Redesigning a nanobody against an Armillaria DRBM domain-containing protein

The target was a DRBM domain-containing protein from Armillaria, possibly a single domain of it: MPSNRGTVELNNYLQSKGMLASLSWIESISGPRYGPTWTCICKIDGQVRGIGTGAQKHVARDVAASQALNTLIERHQ

The starting nanobody, numbered sequentially like the target: QVQLVESGGGSVQAGGSLRLSCAASGRTSNVRFLAWFRQAPGKERENVAVIIVSNGSTYYAESVKGRFTISRDNAKNTVYLQMNSLKPEDTAVYYCAAFVPLRDDDDGNFLHTYWGQGTQVTVSS

Co-folded model of the target and the binder:
């Protein structure tokens, strides 16, 4: 079951590793004003680690954050 | 300001390969990232691969790593997605995307996305 709090989990993980300052975001928007699509790009140490889309910015950010967290956990396993 | 036209989709058996192309036109000099996304029926649009224009660095979704390659031909303003070892779960409409600063002089973190119209990829068992 995917978490709808992926940003919270990523922040907590990065803080526990002393890496929170390495996190940065790029946000992009497209489509009609009344129904836009958000794209959020999660970068850690300048590297793209996750990319999410959604009808709301926080949804897009949570998708991207969950991808980034999964990548970090797998690399440190 | 940027127009994107995808091509190369089609039907293929599992294990096969396809190469998608995306021709970019218009004001392409300020494009920051080029990407492929896909959307399967009943699912959200998801990123497949990204190429960073300034340095050529790439990013891949975990589900396609080792099977798909994004590349770019700067002379033709064209981005490609080479898809190998295709699986039925790769069936989707594939979209090309360009990410462009809202203002020409801004290196900020808020962009606009231009999308192509999409090309269908169908992978049968």

All structures and outcomes here are computed predictions, and none has been checked by experiment.

The first candidate, F99H in the nanobody's CDR3, yielded a far looser predicted binder than the starting design, the initial baseline. F99 had rested against the target's strand residues S28 and T39. The variant could not be placed reliably on the target, so its contacts are unknown, but the smaller, more polar histidine may have covered that patch poorly.

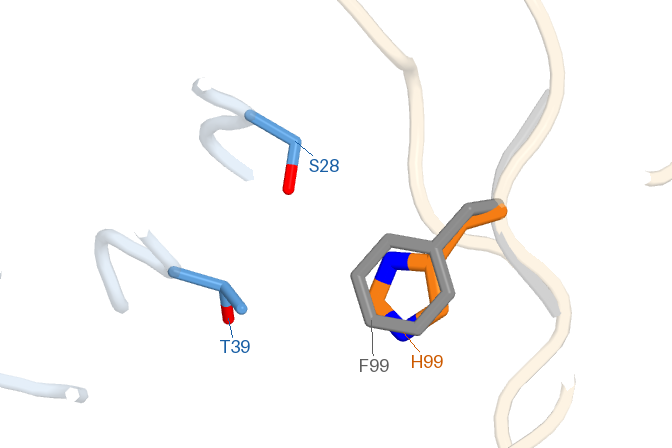
F99H beside target S28 and T39, with the old side chain gray, the new one orange and target residues blue. These views use one predicted model apiece and draw its polar contacts as dashes; the description keeps to bonds found in a majority of the models.

Predicted affinity after F110G and H112N, both in CDR3, stood far below the baseline's. F110 had leaned on the target's E27, and H112 had hydrogen-bonded to the backbone of its I29. No dependable complex emerged. Glycine removes a side chain and loosens the backbone, a plausible cost, though either substitution could have been responsible.

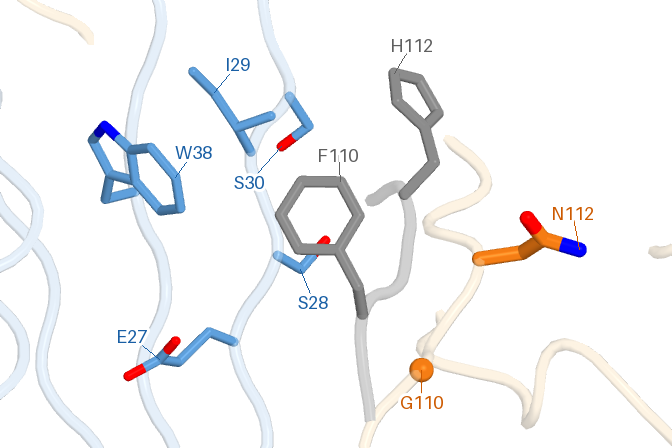
F110G and H112N with target E27, S28, I29, S30 and W38.

Next came F33H in CDR1 with Y59K in CDR2. Predicted affinity worsened sharply. F33 had touched the target's I26 and I41, while Y59 had lain along target residues V48 to I51, hydrogen-bonding to Q67 and the R49 backbone. The new binding geometry was uncertain. Histidine offers less nonpolar surface, and lysine may have put positive charge too near the target's R49.

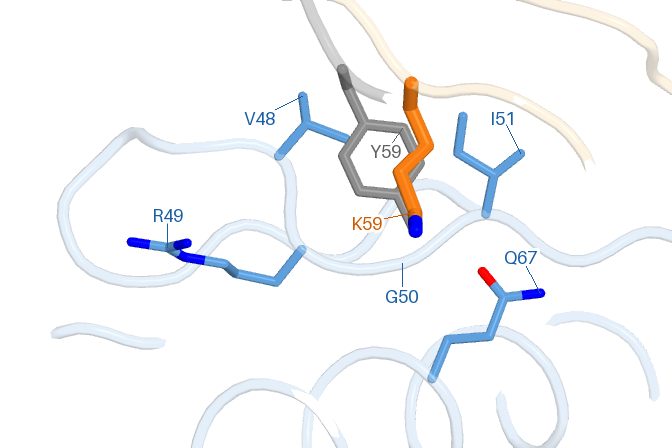
Y59K with target V48, R49, G50, I51 and Q67.

Combining F99Y and L111V gave a much weaker binder in the model. L111, in CDR3, had contacted the target's I26 and S28 and paired its backbone with E27 and I29, as neighboring strands do in a sheet. With no trustworthy structure, the cause stayed open: tyrosine's hydroxyl may have fitted badly near target S28 and T39, or valine may have been too short.

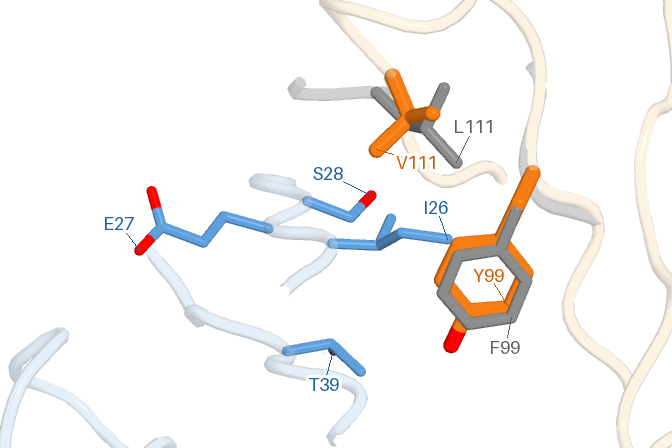
L111V and F99Y laid onto the earlier design's pose, near target I26, E27, S28 and T39.

With N109H in CDR3, expected affinity fell below the baseline's. Histidine kept asparagine's backbone hydrogen bond to the target's E27 but lost its contact with I26. The nanobody's framework residue F37 also lost touch with target T53, so the cost may have come partly from a shift in overall fit.

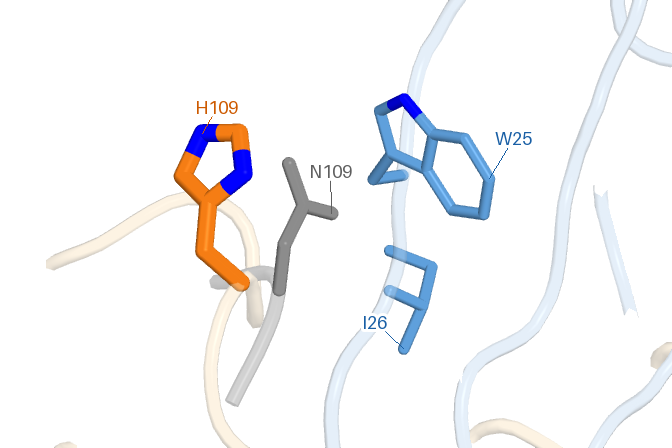
N109H beside target W25 and I26.

H112R was tried next. Predicted affinity improved, and this candidate became the baseline. Histidine's hydrogen bond to the target's I29 backbone disappeared, and arginine only grazed S28 and I29. These contacts do not explain the gain, though they suggest that the lost bond was dispensable.

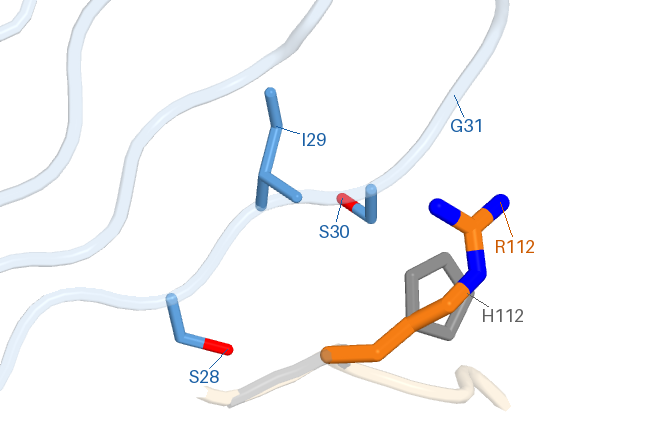
H112R with target S28, I29, S30 and G31.

Y59I produced a far looser predicted binder. Isoleucine still met the target's V48 and R49 but gave up tyrosine's contacts with G50 and I51 and its hydrogen bond to Q67. Across the interface, the nanobody's L111 lost its packing with target S28, and T113 its backbone bond to I29. New contacts, from nanobody F33 and I52 to target V48 and a salt bridge from nanobody K65 to target E74, did not compensate. A short, purely nonpolar side chain seemed ill suited to this partly polar site.

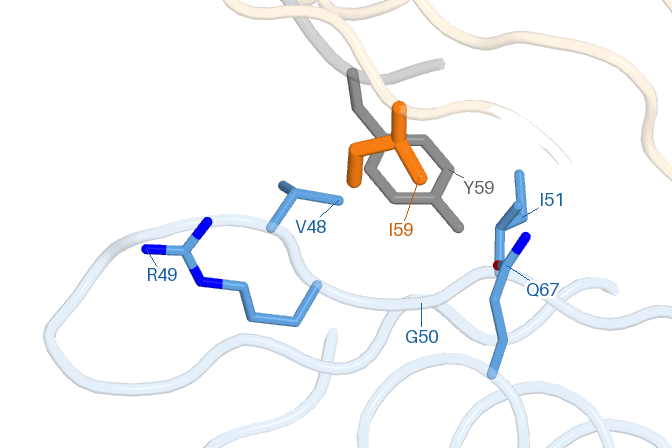
Y59I with target V48, R49, G50, I51 and Q67.

After F110I and L111Q, modelled affinity stood well below the baseline's. F110 had by then been touching the target's E27, I29 and W38, with L111 against I26 and S28. The variant found no convincing placement. Polar glutamine may have been a poor partner for target I26, although its effect could not be separated from isoleucine's.

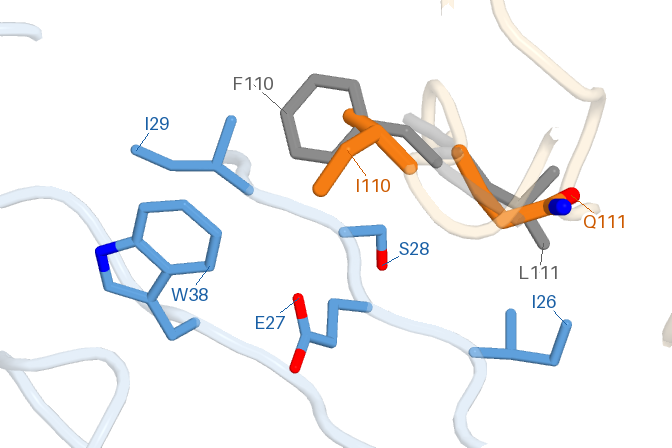
L111Q and F110I with target I26, E27, S28, I29 and W38.

Another candidate paired F110V with R112H. Predicted affinity dropped steeply. The restored histidine regained its bond to the target's I29 backbone, but valine merely brushed E27 and no longer reached I29 or W38. The pair undid the earlier gain at position 112, and the reduced coverage at 110 probably added to the loss.

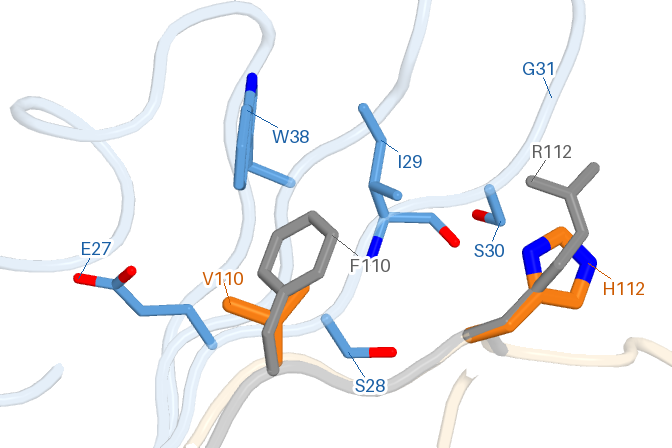
R112H and F110V with target E27 through G31 and W38.

V50W in CDR2 with T113M in CDR3 yielded a much looser computed binder. V50 had sat against the target's I51, while T113 had hydrogen-bonded to S28 through both side chain and backbone and paired with the I29 backbone. The complex could not be modelled with confidence. Tryptophan may have crowded a snug site, and methionine lacks threonine's hydrogen-bonding hydroxyl.

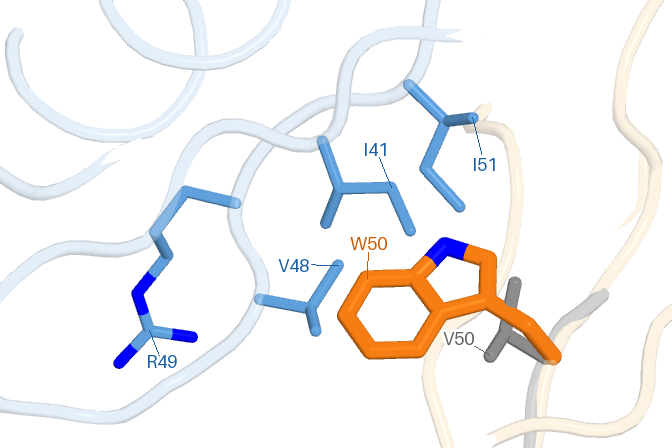
V50W laid onto the earlier design's pose, near target I41, V48, R49 and I51.

Predicted affinity after F99D stood far beneath the baseline's, again without a reliable structure. Aspartate replaced the ring over the target's S28 and T39 with a short, charged group that is costly to shield from water. Together with F99H, this suggested that the patch favors a broad nonpolar cover despite its own hydroxyl groups.

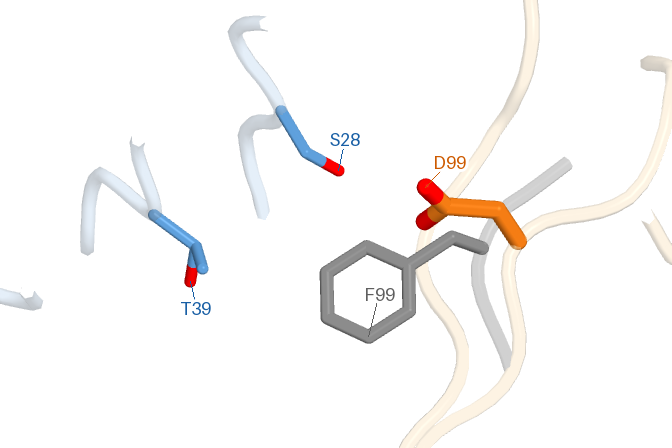
F99D laid onto the earlier design's pose, beside target S28 and T39.

Then came F33Y with F110L. Predicted affinity rose, and both were carried forward. Y33 kept the contacts with the target's I26 and I41 and added a hydrogen bond to K43, while L110 retained only the contact with E27. In CDR2, I52 gained contact with target V48 and S57 a hydrogen bond to target Q47. The extra hydroxyl is an appealing explanation, but neither substitution was tested alone.

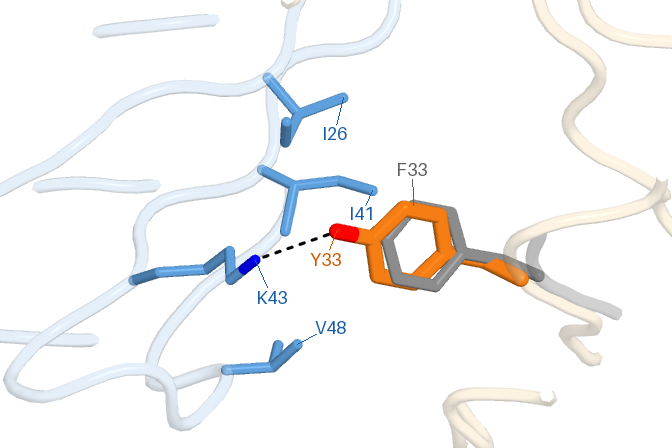
F33Y with target I26, I41, K43 and V48.

L110Y gave a binder predicted to be about equivalent to the baseline, so leucine stayed. Both side chains lay against the target's E27, and the ring brought no new partner. The position apparently accepted either leucine or an aromatic residue.

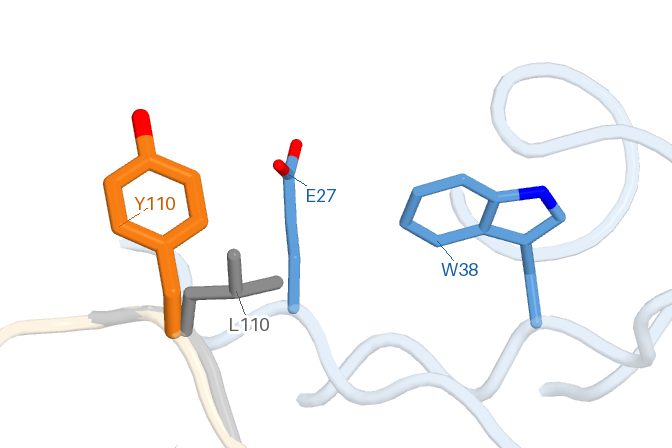
L110Y near target E27 and W38.

With L111S and R112Q, expected affinity stood below the baseline's. Serine preserved the backbone pairing and the contact with target S28 but lost I26. Glutamine bonded to the target's I29 backbone, whereas arginine's backbone had by then been bonding to S28. Nanobody Y33 and F99 gained contacts with target K43 and I41 respectively, while Y59 lost its bond to the target's R49 backbone and L110 its contact with E27. Backbone pairing alone did not appear sufficient.

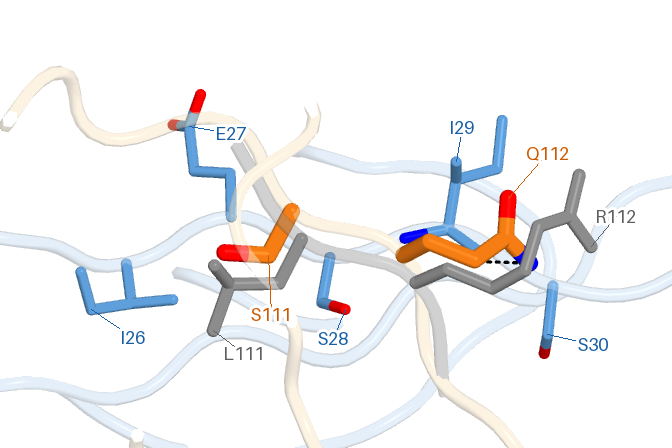
L111S and R112Q with target I26 through S30.

F99H and R112Q were then combined. Predicted affinity worsened greatly, and no credible complex was obtained. F99 had covered the target's S28 and T39, and R112's backbone had bonded to S28. Since F99H had been very costly alone, it was the likelier cause.

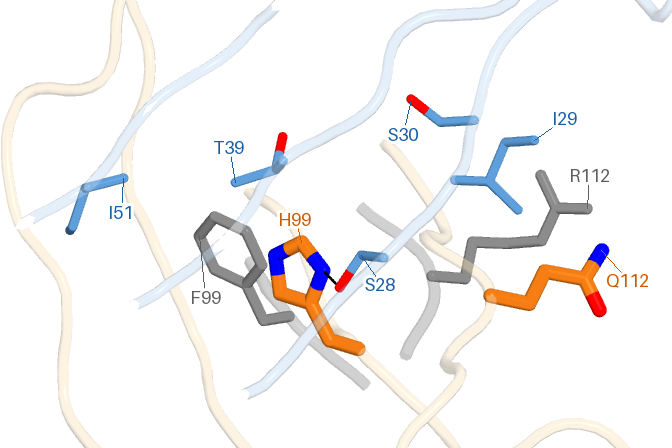
F99H and R112Q with target S28, I29, S30, T39 and I51.

Y33W with F99L yielded a far weaker predicted binder. Tryptophan kept the target's I26 and I41 and reached V48 but lost the K43 hydrogen bond, while leucine touched S28 without T39. The nanobody's I52, S57 and N109 also lost their respective contacts with target V48, Q47 and I26. Nonpolar character alone may not suffice at 99, though the bulkier residue at 33 could also have disturbed the fit.

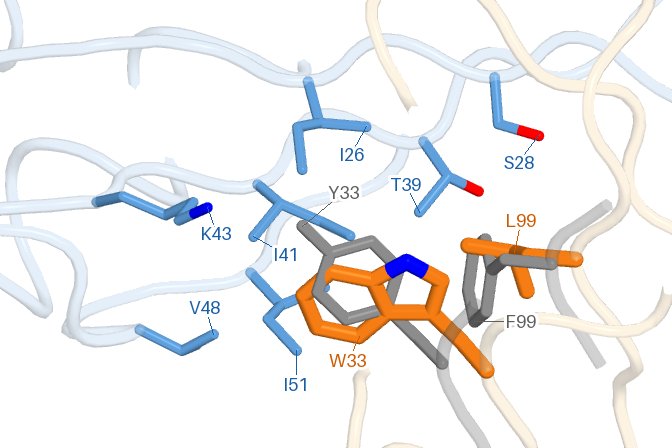
Y33W and F99L with target I26, S28, T39, I41, K43, V48 and I51.

After I52E in CDR2 and G108P in CDR3, predicted affinity stood above the baseline's, and both were kept. Glutamate traded isoleucine's contact with the target's V48 for a salt bridge with K43. Neither glycine nor proline at 108 touched the target consistently. The charge pairing probably helped, but proline may also have contributed by stiffening the loop.

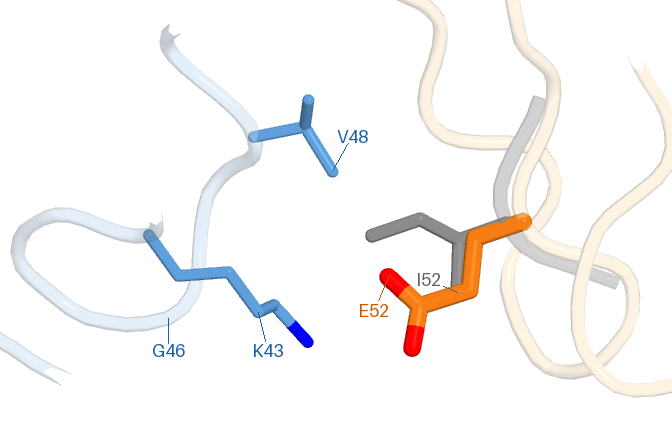
I52E with target K43, G46 and V48.

Y33I, Y59D, N109W and L111W were introduced together. Predicted affinity improved, making this the baseline. D59 gave up tyrosine's hydrogen bonds and broad coverage but formed salt bridges with the target's R49 and R75. W111 preserved leucine's backbone pairing and its contacts with target I26 and S28. I33 lost the bond to target K43 and only skimmed I26, I41 and V48, while W109 kept just a faint contact with E27.

Elsewhere, nanobody E52 gained contact with target V48, and the Y60 backbone bonded to target R75. Nanobody E62 met target T71 and escaped a likely repulsion from E74, while nanobody R45 lost its backbone bond to target T53. Better charge matching may explain the gain, but no single substitution can be credited.

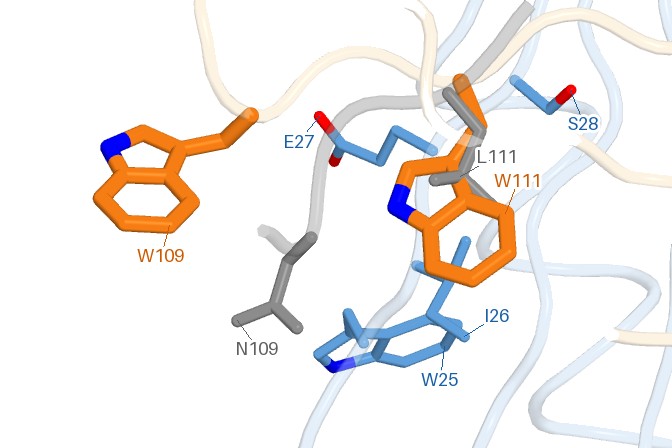
L111W and N109W with target W25, I26, E27 and S28.

That candidate was the best overall, with a confidently modelled interface and far better predicted binding than the start. It carried F33I, I52E, Y59D, G108P, N109W, F110L, L111W and H112R: QVQLVESGGGSVQAGGSLRLSCAASGRTSNVRILAWFRQAPGKERENVAVIEVSNGSTDYAESVKGRFTISRDNAKNTVYLQMNSLKPEDTAVYYCAAFVPLRDDDDPWLWRTYWGQGTQVTVSS

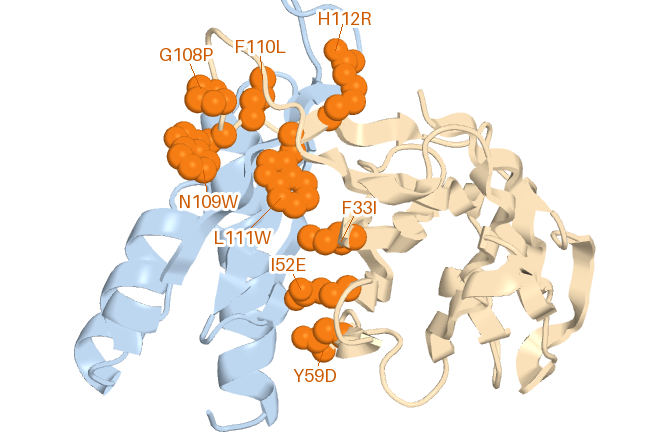
The final complex, with the target pale blue, the nanobody pale orange and side chains that differ from the start shown as orange spheres.

The predictions favor a binder that pairs its CDR3 backbone with the target's E27 to I29 strand through positions 111 and 113. They favor a large hydrophobic residue at 111, leucine or tryptophan, over target I26, and phenylalanine at 99 over target S28, T39 and I41. Arginine was preferred at 112, with leucine or an aromatic residue at 110. Nanobody T113 and W115 supplied hydrogen bonds to target S28 and S30, while F37, N47 and V50 covered target I51.

Around that core, the best design matched acidic residues to the target's basic ones: nanobody E52 to K43, D59 to R49 and R75, E62 to R75, and D104 to R33. Tyrosine also served at 59, and positions 33 and 109 needed little direct contact in the final combination. The predictions argue against replacing F99, and against isoleucine at 59 or histidine at 109. Less certainly, because these were tried only in pairs, they discourage lysine at 59, glycine or β-branched residues at 110, small or polar residues at 111, and bulky replacements for V50 and T113.